# Editing a minibinder against an Apocrita OTU domain

The surface covered by the binder lay on an OTU domain-containing protein from Apocrita. It comprised exposed helices and neighbouring strands and loops, mixing hydrophobic side chains with charged ones.

Target sequence: MISTARLRCAEGTFRVHNIYGDGNCMFRAISYILWRNEDEHRYLRSMVVQHVKENWHEYGPFVIAEWNISDRQTYDNYMNMVGTFASELECTVATRMYDMNLSIYREINDRHELKRVFHNHVSSQFATARLLFTGNSDSGHYDVLIPD

Starting 78-residue binder: MAEELLKIVLELAKKVVDESKHSNYIMIVKLLLYYIARAIEDSDDDDDDKVEKVIKKAIKALKLILEYQDSDKDKAKQ

In silico complex, binder last:
Amino acid sequence: MISTARLRCAEGTFRVHNIYGDGNCMFRAISYILWRNEDEHRYLRSMVVQHVKENWHEYGPFVIAEWNISDRQTYDNYMNMVGTFASELECTVATRMYDMNLSIYREINDRHELKRVFHNHVSSQFATARLLFTGNSDSGHYDVLIPD
Amino acid sequence: MAEELLKIVLELAKKVVDESKHSNYIMIVKLLLYYIARAIEDSDDDDDDKVEKVIKKAIKALKLILEYQDSDKDKAKQ
């Protein structure tokens, strides 16, 4: 369901496409952006996890520090458990794998305004995946922002 | 105490960026800083322990990256 509420920021005006709220919501959001449905979230999770494992030299420092996971097999087992929440690392990796820039936004205190809180730029020629983060550092959810 | 740890993060992050030949490490620096900023924004004045934990994790990650960058330089000389 697409919300009728308009949210404004420097990059334009957006509407919210709600994503099903479970531990797969980041992958569901990326699946929706890529293929206009949430159904490929398991495929995306599998592909992203494999890419992180194959590039452990580059991504391992983040994983080791964030989760106290010391090796790629433990990471694989953990991330592939049903309903395991992904981090912004996996989201950023996913968007880069599919040639997208990434912007993450938060709503400003019910003013129907957005602030961009994270941006990963890959190329000016790529589309930008735009996510809305709600909640807090310990518990949060991601929905998709669609140009109005 | 959180302020002193944050100064260490910024010093290490600058060193990683200055020495980085891998765009992925620069991306990870940005993610670590985002996590710290989010923790600070979401915390009350009484919740310094959560912010300090996030900062300490960032320090650990940055030190690992610097260690890996040093190892990469040694291998490139071979």
């Amino acid at each position: 369901m697409i919300s009728t509420a308009r949210l404004r920021c420097a990059e334009g005006t957006f509407r919210v496409h709600n994503i099903y709220g479970d531990g797969n919501c980041m992958f569901r959001a990326i699946s929706y952006i890529l293929w206009r449905n949430e159904d490929e979230h398991r495929y995306l999770r599998s592909m992203v996890v494999q890419h992180v494992k194959e590039n452990w030299h580059e991504y391992g420092p983040f994983v080791i520090a964030e989760w106290n996971i010391s090796d790629r097999q433990t990471y694989d087992n953990y991330m592939n458990m049903v309903g395991t929440f992904a981090s912004e690392l996996e989201c950023t990796v996913a968007t880069r794998m599919y040639d997208m820039n990434l912007s993450i936004y938060r709503e400003i205190n019910d003013r129907h305004e957005l602030k961009r809180v994270f941006h990963n730029h890959v190329s000016s020629q790529f589309a930008t995946a735009r996510l809305l983060f709600t909640g807090n550092s310990d518990s949060g959810h991601y929905d998709v922002l669609i140009p109005d | 105490m959180a302020e002193e740890l944050l100064k260490i993060v910024l010093e290490l992050a600058k060193k990683v960026v200055d020495e980085s030949k891998h765009s992925n490490y620069i991306m990870i620096v940005k993610l670590l800083l985002y996590y710290i900023a989010r923790a600070i924004e979401d915390s009350d004045d009484d919740d310094d322990d959560k912010v300090e934990k996030v900062i300490k994790k960032a320090i650990k990650a940055l030190k690992l990256i610097l260690e890996y960058q040093d190892s990469d330089k040694d291998k490139a000389k071979q």

The binder's second helix lay across target Y59, F62, E88 and F118, while its third ran along target H57, P61, A65 and E66. All structures and binding effects here were calculated, not measured. Each trial altered the working design, the best so far, and edits were dropped unless noted as carried forward.

## Trial 1

The binder's edits were D to K at position 42, K to Y at position 60 and Y to D at position 68. The aspartate had bonded to target R106 and S137, the lysine had touched A65, and the tyrosine H57 and P61. Predicted affinity diminished greatly. Binder Y60 reached target I64, but K42 found no steady partner and D68 only grazed target H57. Reversing the charge beside target R106 may have contributed.

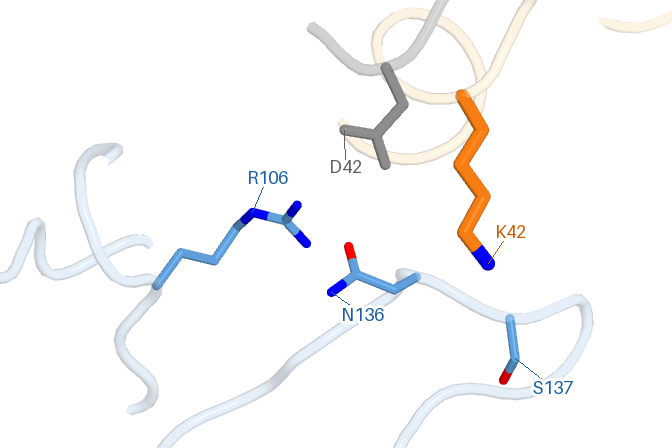
D to K at position 42 near target R106, N136 and S137, with the old side chain gray, the new orange and target residues blue. Throughout, dashed lines are the polar contacts of just the one model drawn; some don't hold up in repeat predictions, and the text doesn't count them.

## Trial 2

L to K at position 32, K to R at position 57 and A to L at position 61 came together. The leucine had touched target F62, the lysine A65 and E66, and the alanine had grazed P61, F62 and A65. In this binder, the edits sharply reduced modelled binding. Binder K32 paired with target E66 and E88, and L61 met F62 and A65, but R57 lost its hold. Burying charge or crowding the interface may have outweighed the gains.

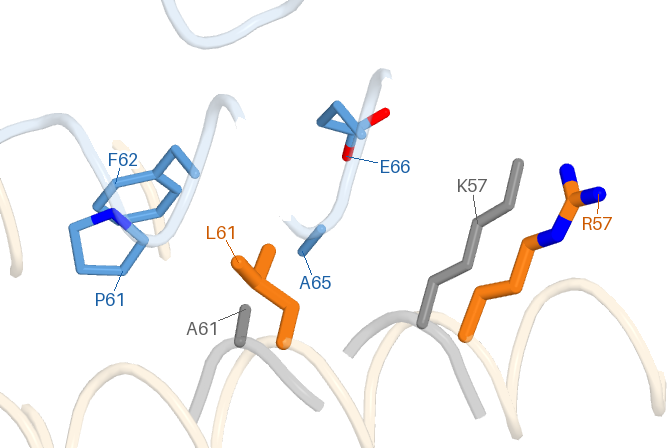
A to L at position 61 and K to R at position 57, near target P61, F62, A65 and E66.

## Trial 3

M to L at position 27 replaced a residue lying against target Y59, T92 and R96. E to P at position 41 replaced one paired with target R106 and K115. The pair was predicted to be detrimental to binding. Leucine lost target Y59, while proline lost both salt bridges and probably strained the helix.

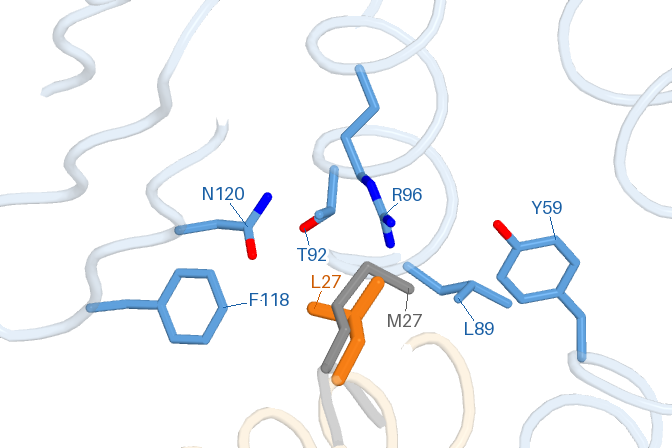
M to L at position 27 near target Y59, T92 and R96.

## Trial 4

K to Q at position 30 and D to E at position 42 followed. The lysine had bonded to the backbone of target H119, and the aspartate to R106 and S137. Per the calculations, the pair appeared to boost binding, and both edits were carried forward. Binder Q30 hydrogen-bonded to target N120. Binder E42 gave up target R106, kept S137 and added N136, perhaps because its longer reach suited that loop. Neither edit was tested alone.

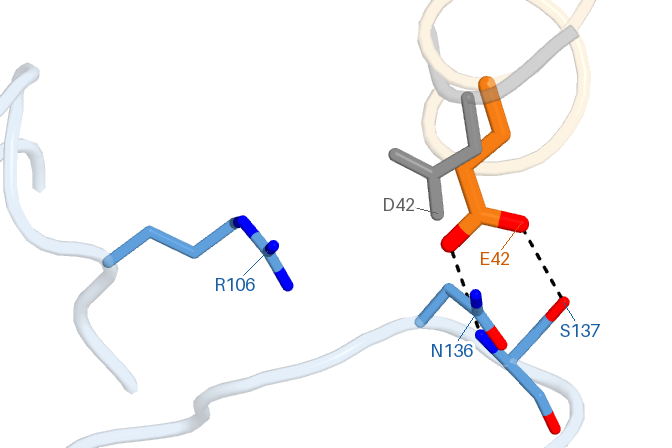
D to E at position 42 near target R106, N136 and S137.

## Trial 5

M to L at position 27 returned with Y to K at position 35 and A to Y at position 37. The tyrosine had rested on target F62, E66 and E88, hydrogen-bonding to E88; the alanine had no steady partner. Computed affinity fell below the working design's. Binder L27 again missed target Y59, and Y37 reached K115 and V117. Binder K35 paired with target E66 but abandoned E88, suggesting that charge poorly replaced a ring able to both pack and hydrogen-bond.

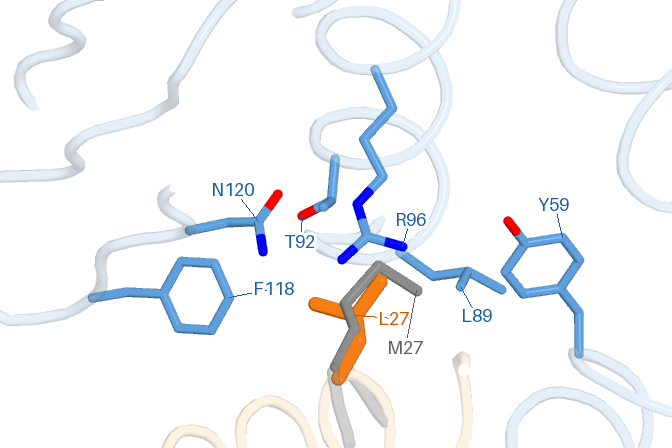
M to L at position 27 near target Y59, T92 and R96.

## Trial 6

I to L at position 28 and K to I at position 60 changed residues touching target F62 and A65, respectively. The edits reduced predicted binding. Both contacts survived and binder L28 added target Y59, so the local contacts did not explain the decline.

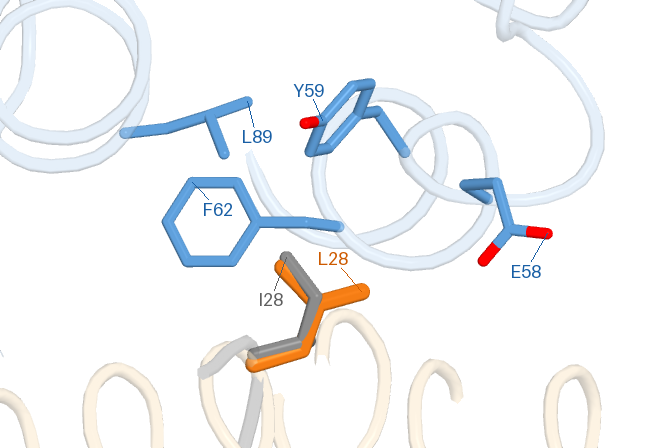
I to L at position 28 near target Y59 and F62.

## Trial 7

M to L at position 27 joined Y to F at position 34 and Y to N at position 68. The first tyrosine had covered target E88, V117 and F118, the second H57 and P61. The set was predicted to be roughly neutral. Binder F34 kept its partners, and N68 traded target P61 for a hydrogen bond to the H57 backbone. Binder L27 still missed target Y59, so that loss seemed tolerable.

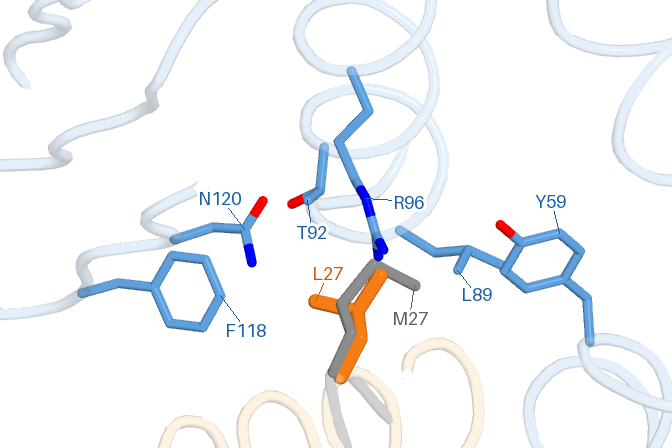
M to L at position 27 near target Y59, T92 and R96.

## Trial 8

A to Y at position 37 and L to Q at position 62 changed residues without steady target contacts. In the model, the pair appeared neutral. Binder Q62 stayed unengaged, while Y37 hydrogen-bonded to target K115 and touched V117. Binder Q30 lost target N120, possibly offsetting the gain.

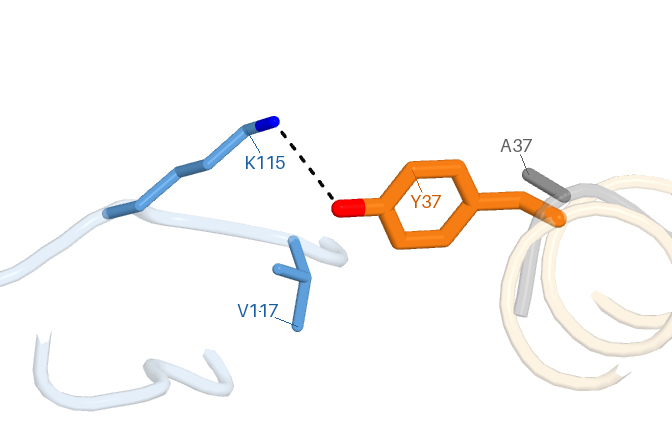
A to Y at position 37 near target K115 and V117.

## Trial 9

Y to R at position 25 accompanied K to F at position 57. The tyrosine had touched target E58 and bonded to the H57 backbone, and the lysine to the E66 backbone. Predicted affinity dropped steeply. Binder R25 barely reached the target, while F57 lay against target F62, A65 and E66. Extra packing apparently could not replace the backbone hydrogen bonds.

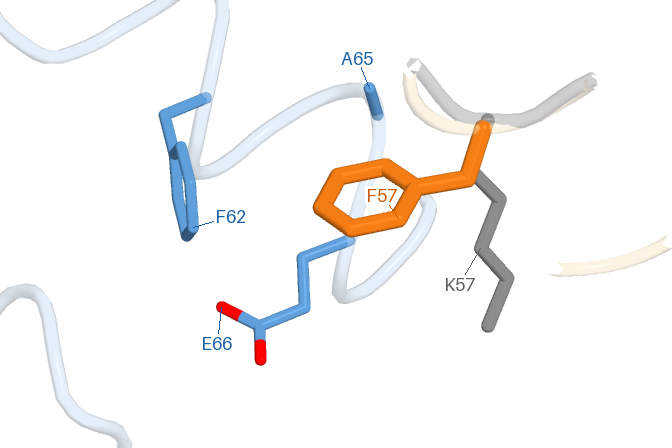
K to F at position 57 near target F62, A65 and E66.

## Trial 10

The edits were L to Y at position 32, Y to F at position 34 and Y to L at position 68. The old residues had touched, in order, target F62, the E88/V117/F118 patch, and H57 with P61. They left modelled binding essentially unaltered. Each replacement kept those partners, and binder Y32 added a hydrogen bond to target E66. Preserved hydrophobic coverage probably explained the tolerance. Binder K57 swapped its backbone bond with target E66 for a salt bridge.

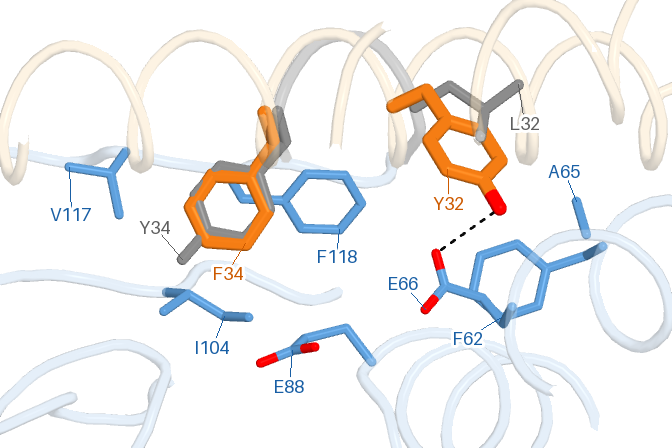
Y to F at position 34 and L to Y at position 32, near target F62, E66, E88, V117 and F118.

## Trial 11

S to L at position 23, K to R at position 50 and K to H at position 57 replaced residues bonded to target R96, D138 and E66, respectively. The set was predicted to be strongly detrimental. Binder R50 kept its salt bridge, but L23 and H57 only brushed the target. Leucine's side chain cannot hydrogen-bond, and histidine probably lacked lysine's reach.

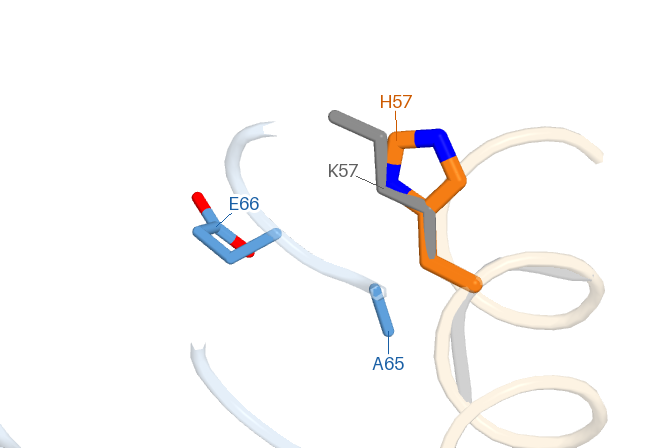
K to H at position 57 near target A65 and E66.

## Trial 12

Y to H at position 34, A to D at position 61 and L to P at position 64 came next. The tyrosine had covered target E88, V117 and F118, the alanine had grazed P61 and A65, and the leucine had touched P61 and I64. Computed binding appeared severely compromised. The binder could not be placed reliably, leaving its contacts unknown. A helix-breaking proline and an acid facing hydrophobic surface were plausible causes.

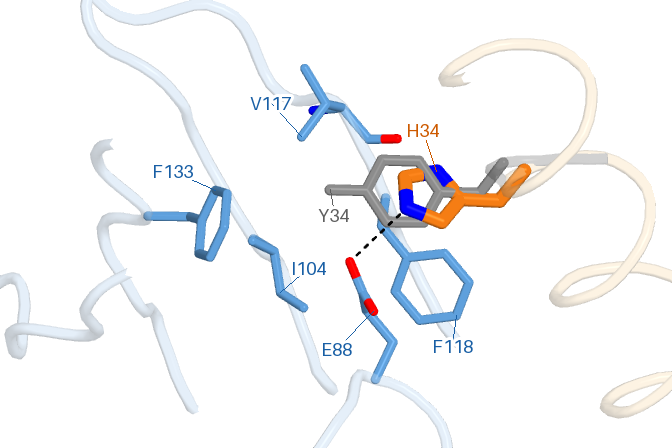
Y to H at position 34 near target E88, V117 and F118.

## Trial 13

Y to F at position 34 and Y to N at position 68 revisited the rings on target E88/V117/F118 and H57/P61. Predicted affinity was about retained. The replacements behaved as in trial 7, suggesting that the hydroxyl at position 34 was dispensable. That trial differed only by leucine at position 27, so the declines in trials 3 and 5 probably arose from its companion edits.

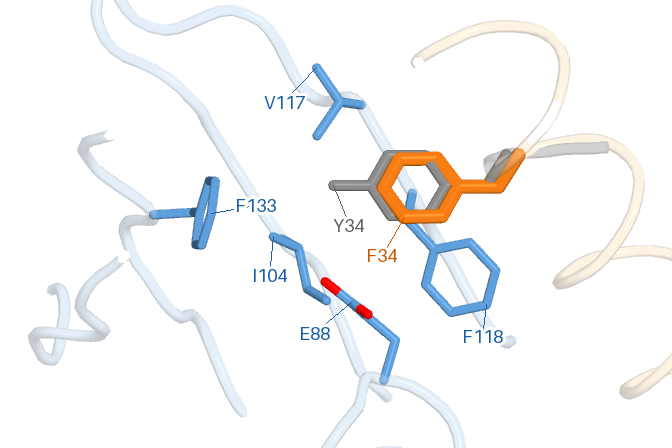
Y to F at position 34 near target E88, V117 and F118.

## Trial 14

The edits were M to S at position 27, E to R at position 41 and Y to R at position 68. The methionine had touched target Y59, T92 and R96, the glutamate K115, and the tyrosine H57 and P61. In this binder, they reduced expected binding. Binder R68 bonded to the backbone of target W56 and H57. However, S27 traded its packing for a bond to target N120, and R41 sat near the like-charged target R106; either could have been costly.

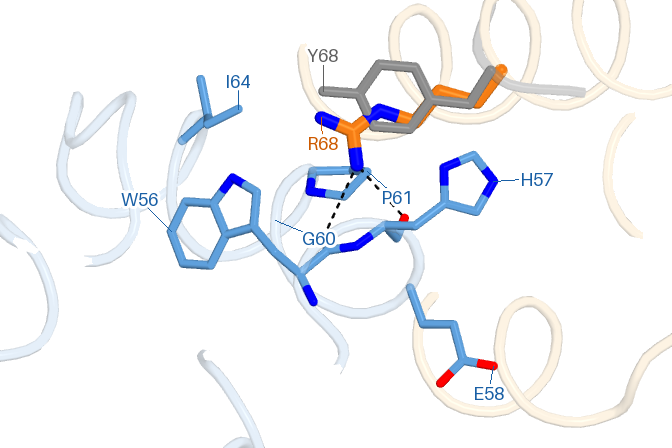
Y to R at position 68 near target W56, H57 and P61.

## Trial 15

Y to K at position 25 and M to Y at position 27 changed residues contacting target H57/E58 and Y59/T92/R96, respectively. The pair was predicted to be detrimental. Binder Y27 kept its packing and hydrogen-bonded to target E58 and Y59. Binder K25 lost the target H57 bond and N24 lost E58, which may have mattered more.

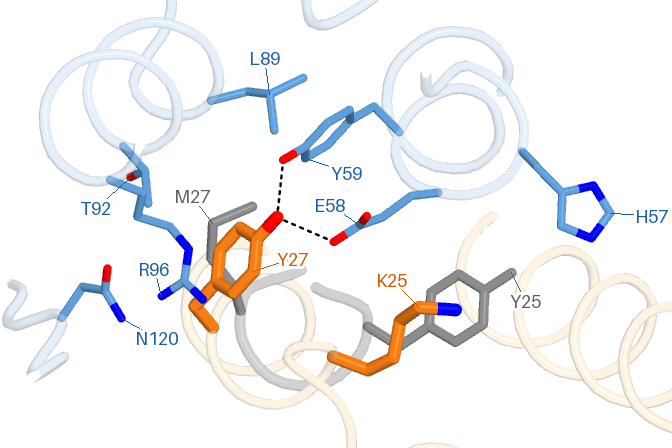
M to Y at position 27 and Y to K at position 25, near target H57, E58, Y59, T92 and R96.

## Trial 16

R to S at position 38, K to A at position 60 and A to M at position 61 came together. The arginine had formed a salt bridge with target E88, the lysine had touched A65, and the alanine had grazed P61 and A65. Modelled binding appeared badly compromised. Binder S38 and A60 lost contact. Binder M61 met target F62 and A65 while binder I28 and L32 lost F62, suggesting that the bulkier residue pushed the neighbouring helix away.

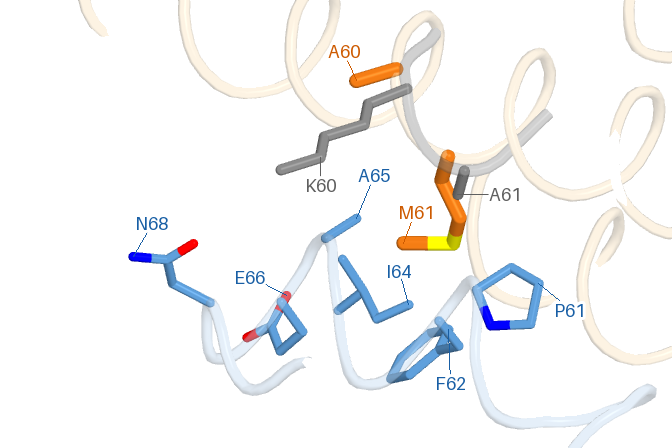
A to M at position 61 and K to A at position 60, near target P61, F62 and A65.

## Trial 17

The edits were Y to L at position 25, Q to T at position 30 and Y to L at position 68. The old residues had contacted target H57/E58, N120 and H57/P61, respectively. Predicted affinity diminished greatly. Binder L25 only skimmed target E58, T30 touched F118, and L68 kept only P61. Since leucine at position 68 was tolerated in trial 10, the lost hydrogen bonds at positions 25 and 30 were likelier causes.

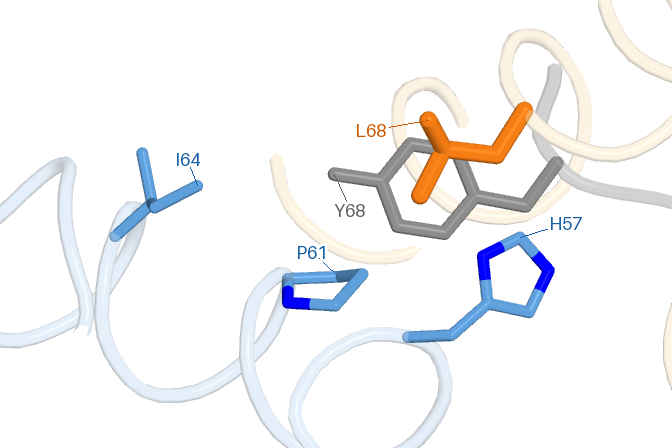
Y to L at position 68 near target H57, P61 and I64.

## Trial 18

M to N at position 1 and D to S at position 49, neither steadily touching the target, joined Y to N at position 68, over target H57 and P61. The set boosted predicted binding and was carried forward. Binder N68 bonded to the target H57 backbone, while N1 and S49 stayed unengaged. That bond had also formed in neutral trials, so contacts alone did not explain the gain.

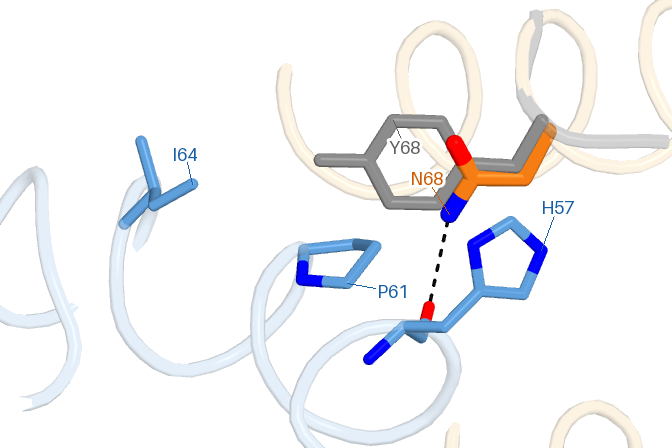
Y to N at position 68 near target H57, P61 and I64.

## Trial 19

The edits were N to L at position 24, A to K at position 58 and D to T at position 72. The asparagine had hydrogen-bonded to target E58, Y59 and R96, and the aspartate to H57; the alanine had no steady partner. The set was predicted to be highly detrimental. Binder T72 kept its bond, and K58 paired with target E66 as binder K57 lost it. Binder L24 kept its packing but no hydrogen bonds, plausibly a major cost.

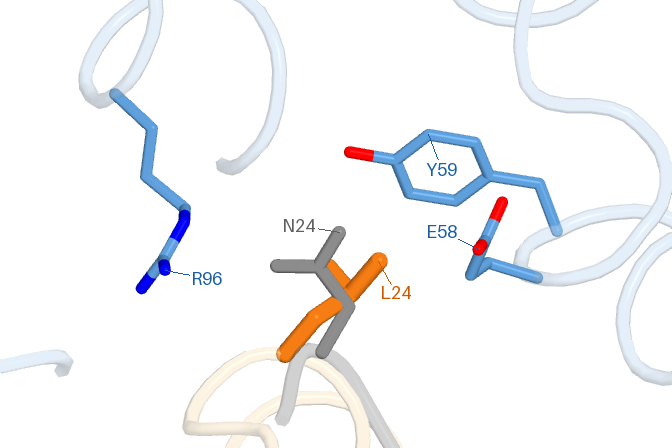
N to L at position 24 near target E58, Y59 and R96.

## The best design

The design from trial 18 was the best overall, with a confidently modelled interface and better predicted binding than the start. It carried N1, Q30, E42, S49 and N68.

Final sequence: NAEELLKIVLELAKKVVDESKHSNYIMIVQLLLYYIARAIEESDDDDDSKVEKVIKKAIKALKLILENQDSDKDKAKQ

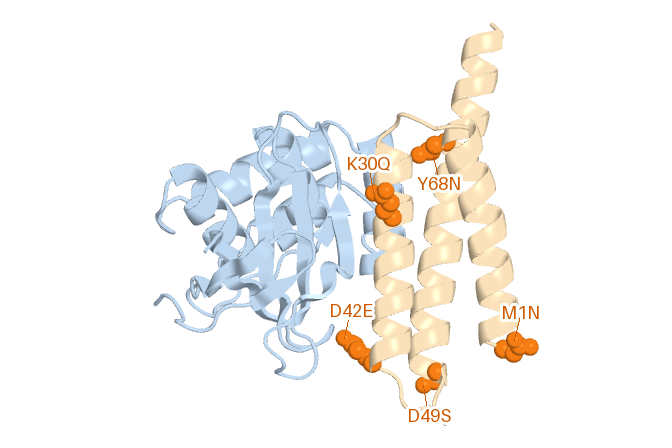
The final complex, with the target pale blue, the binder pale orange and side chains differing from the start as orange spheres.

## What this target wants

The predictions favored hydrophobic side chains at binder positions 27, 28, 31 and 32, covering target Y59, F62, L89 and T92, and at 64 and 65 over target P61. Position 34 suited tyrosine or phenylalanine, and position 35 a tyrosine bonded to target E88. Position 68 accepted tyrosine, leucine or asparagine.

Around this core, they favored binder N24 and Y25 toward target H57 to Y59, R38 toward E88, E42 toward the S137 loop, K57 toward E66 and K60 on A65. Every trial replacing binder Y25, K57, K60 or the small A61 lowered predicted binding, although combined edits left individual effects uncertain.

The predictions argued against prolines within the helices, positive charge near target R106, bulk or charge at position 61, and trading established hydrogen bonds for extra packing.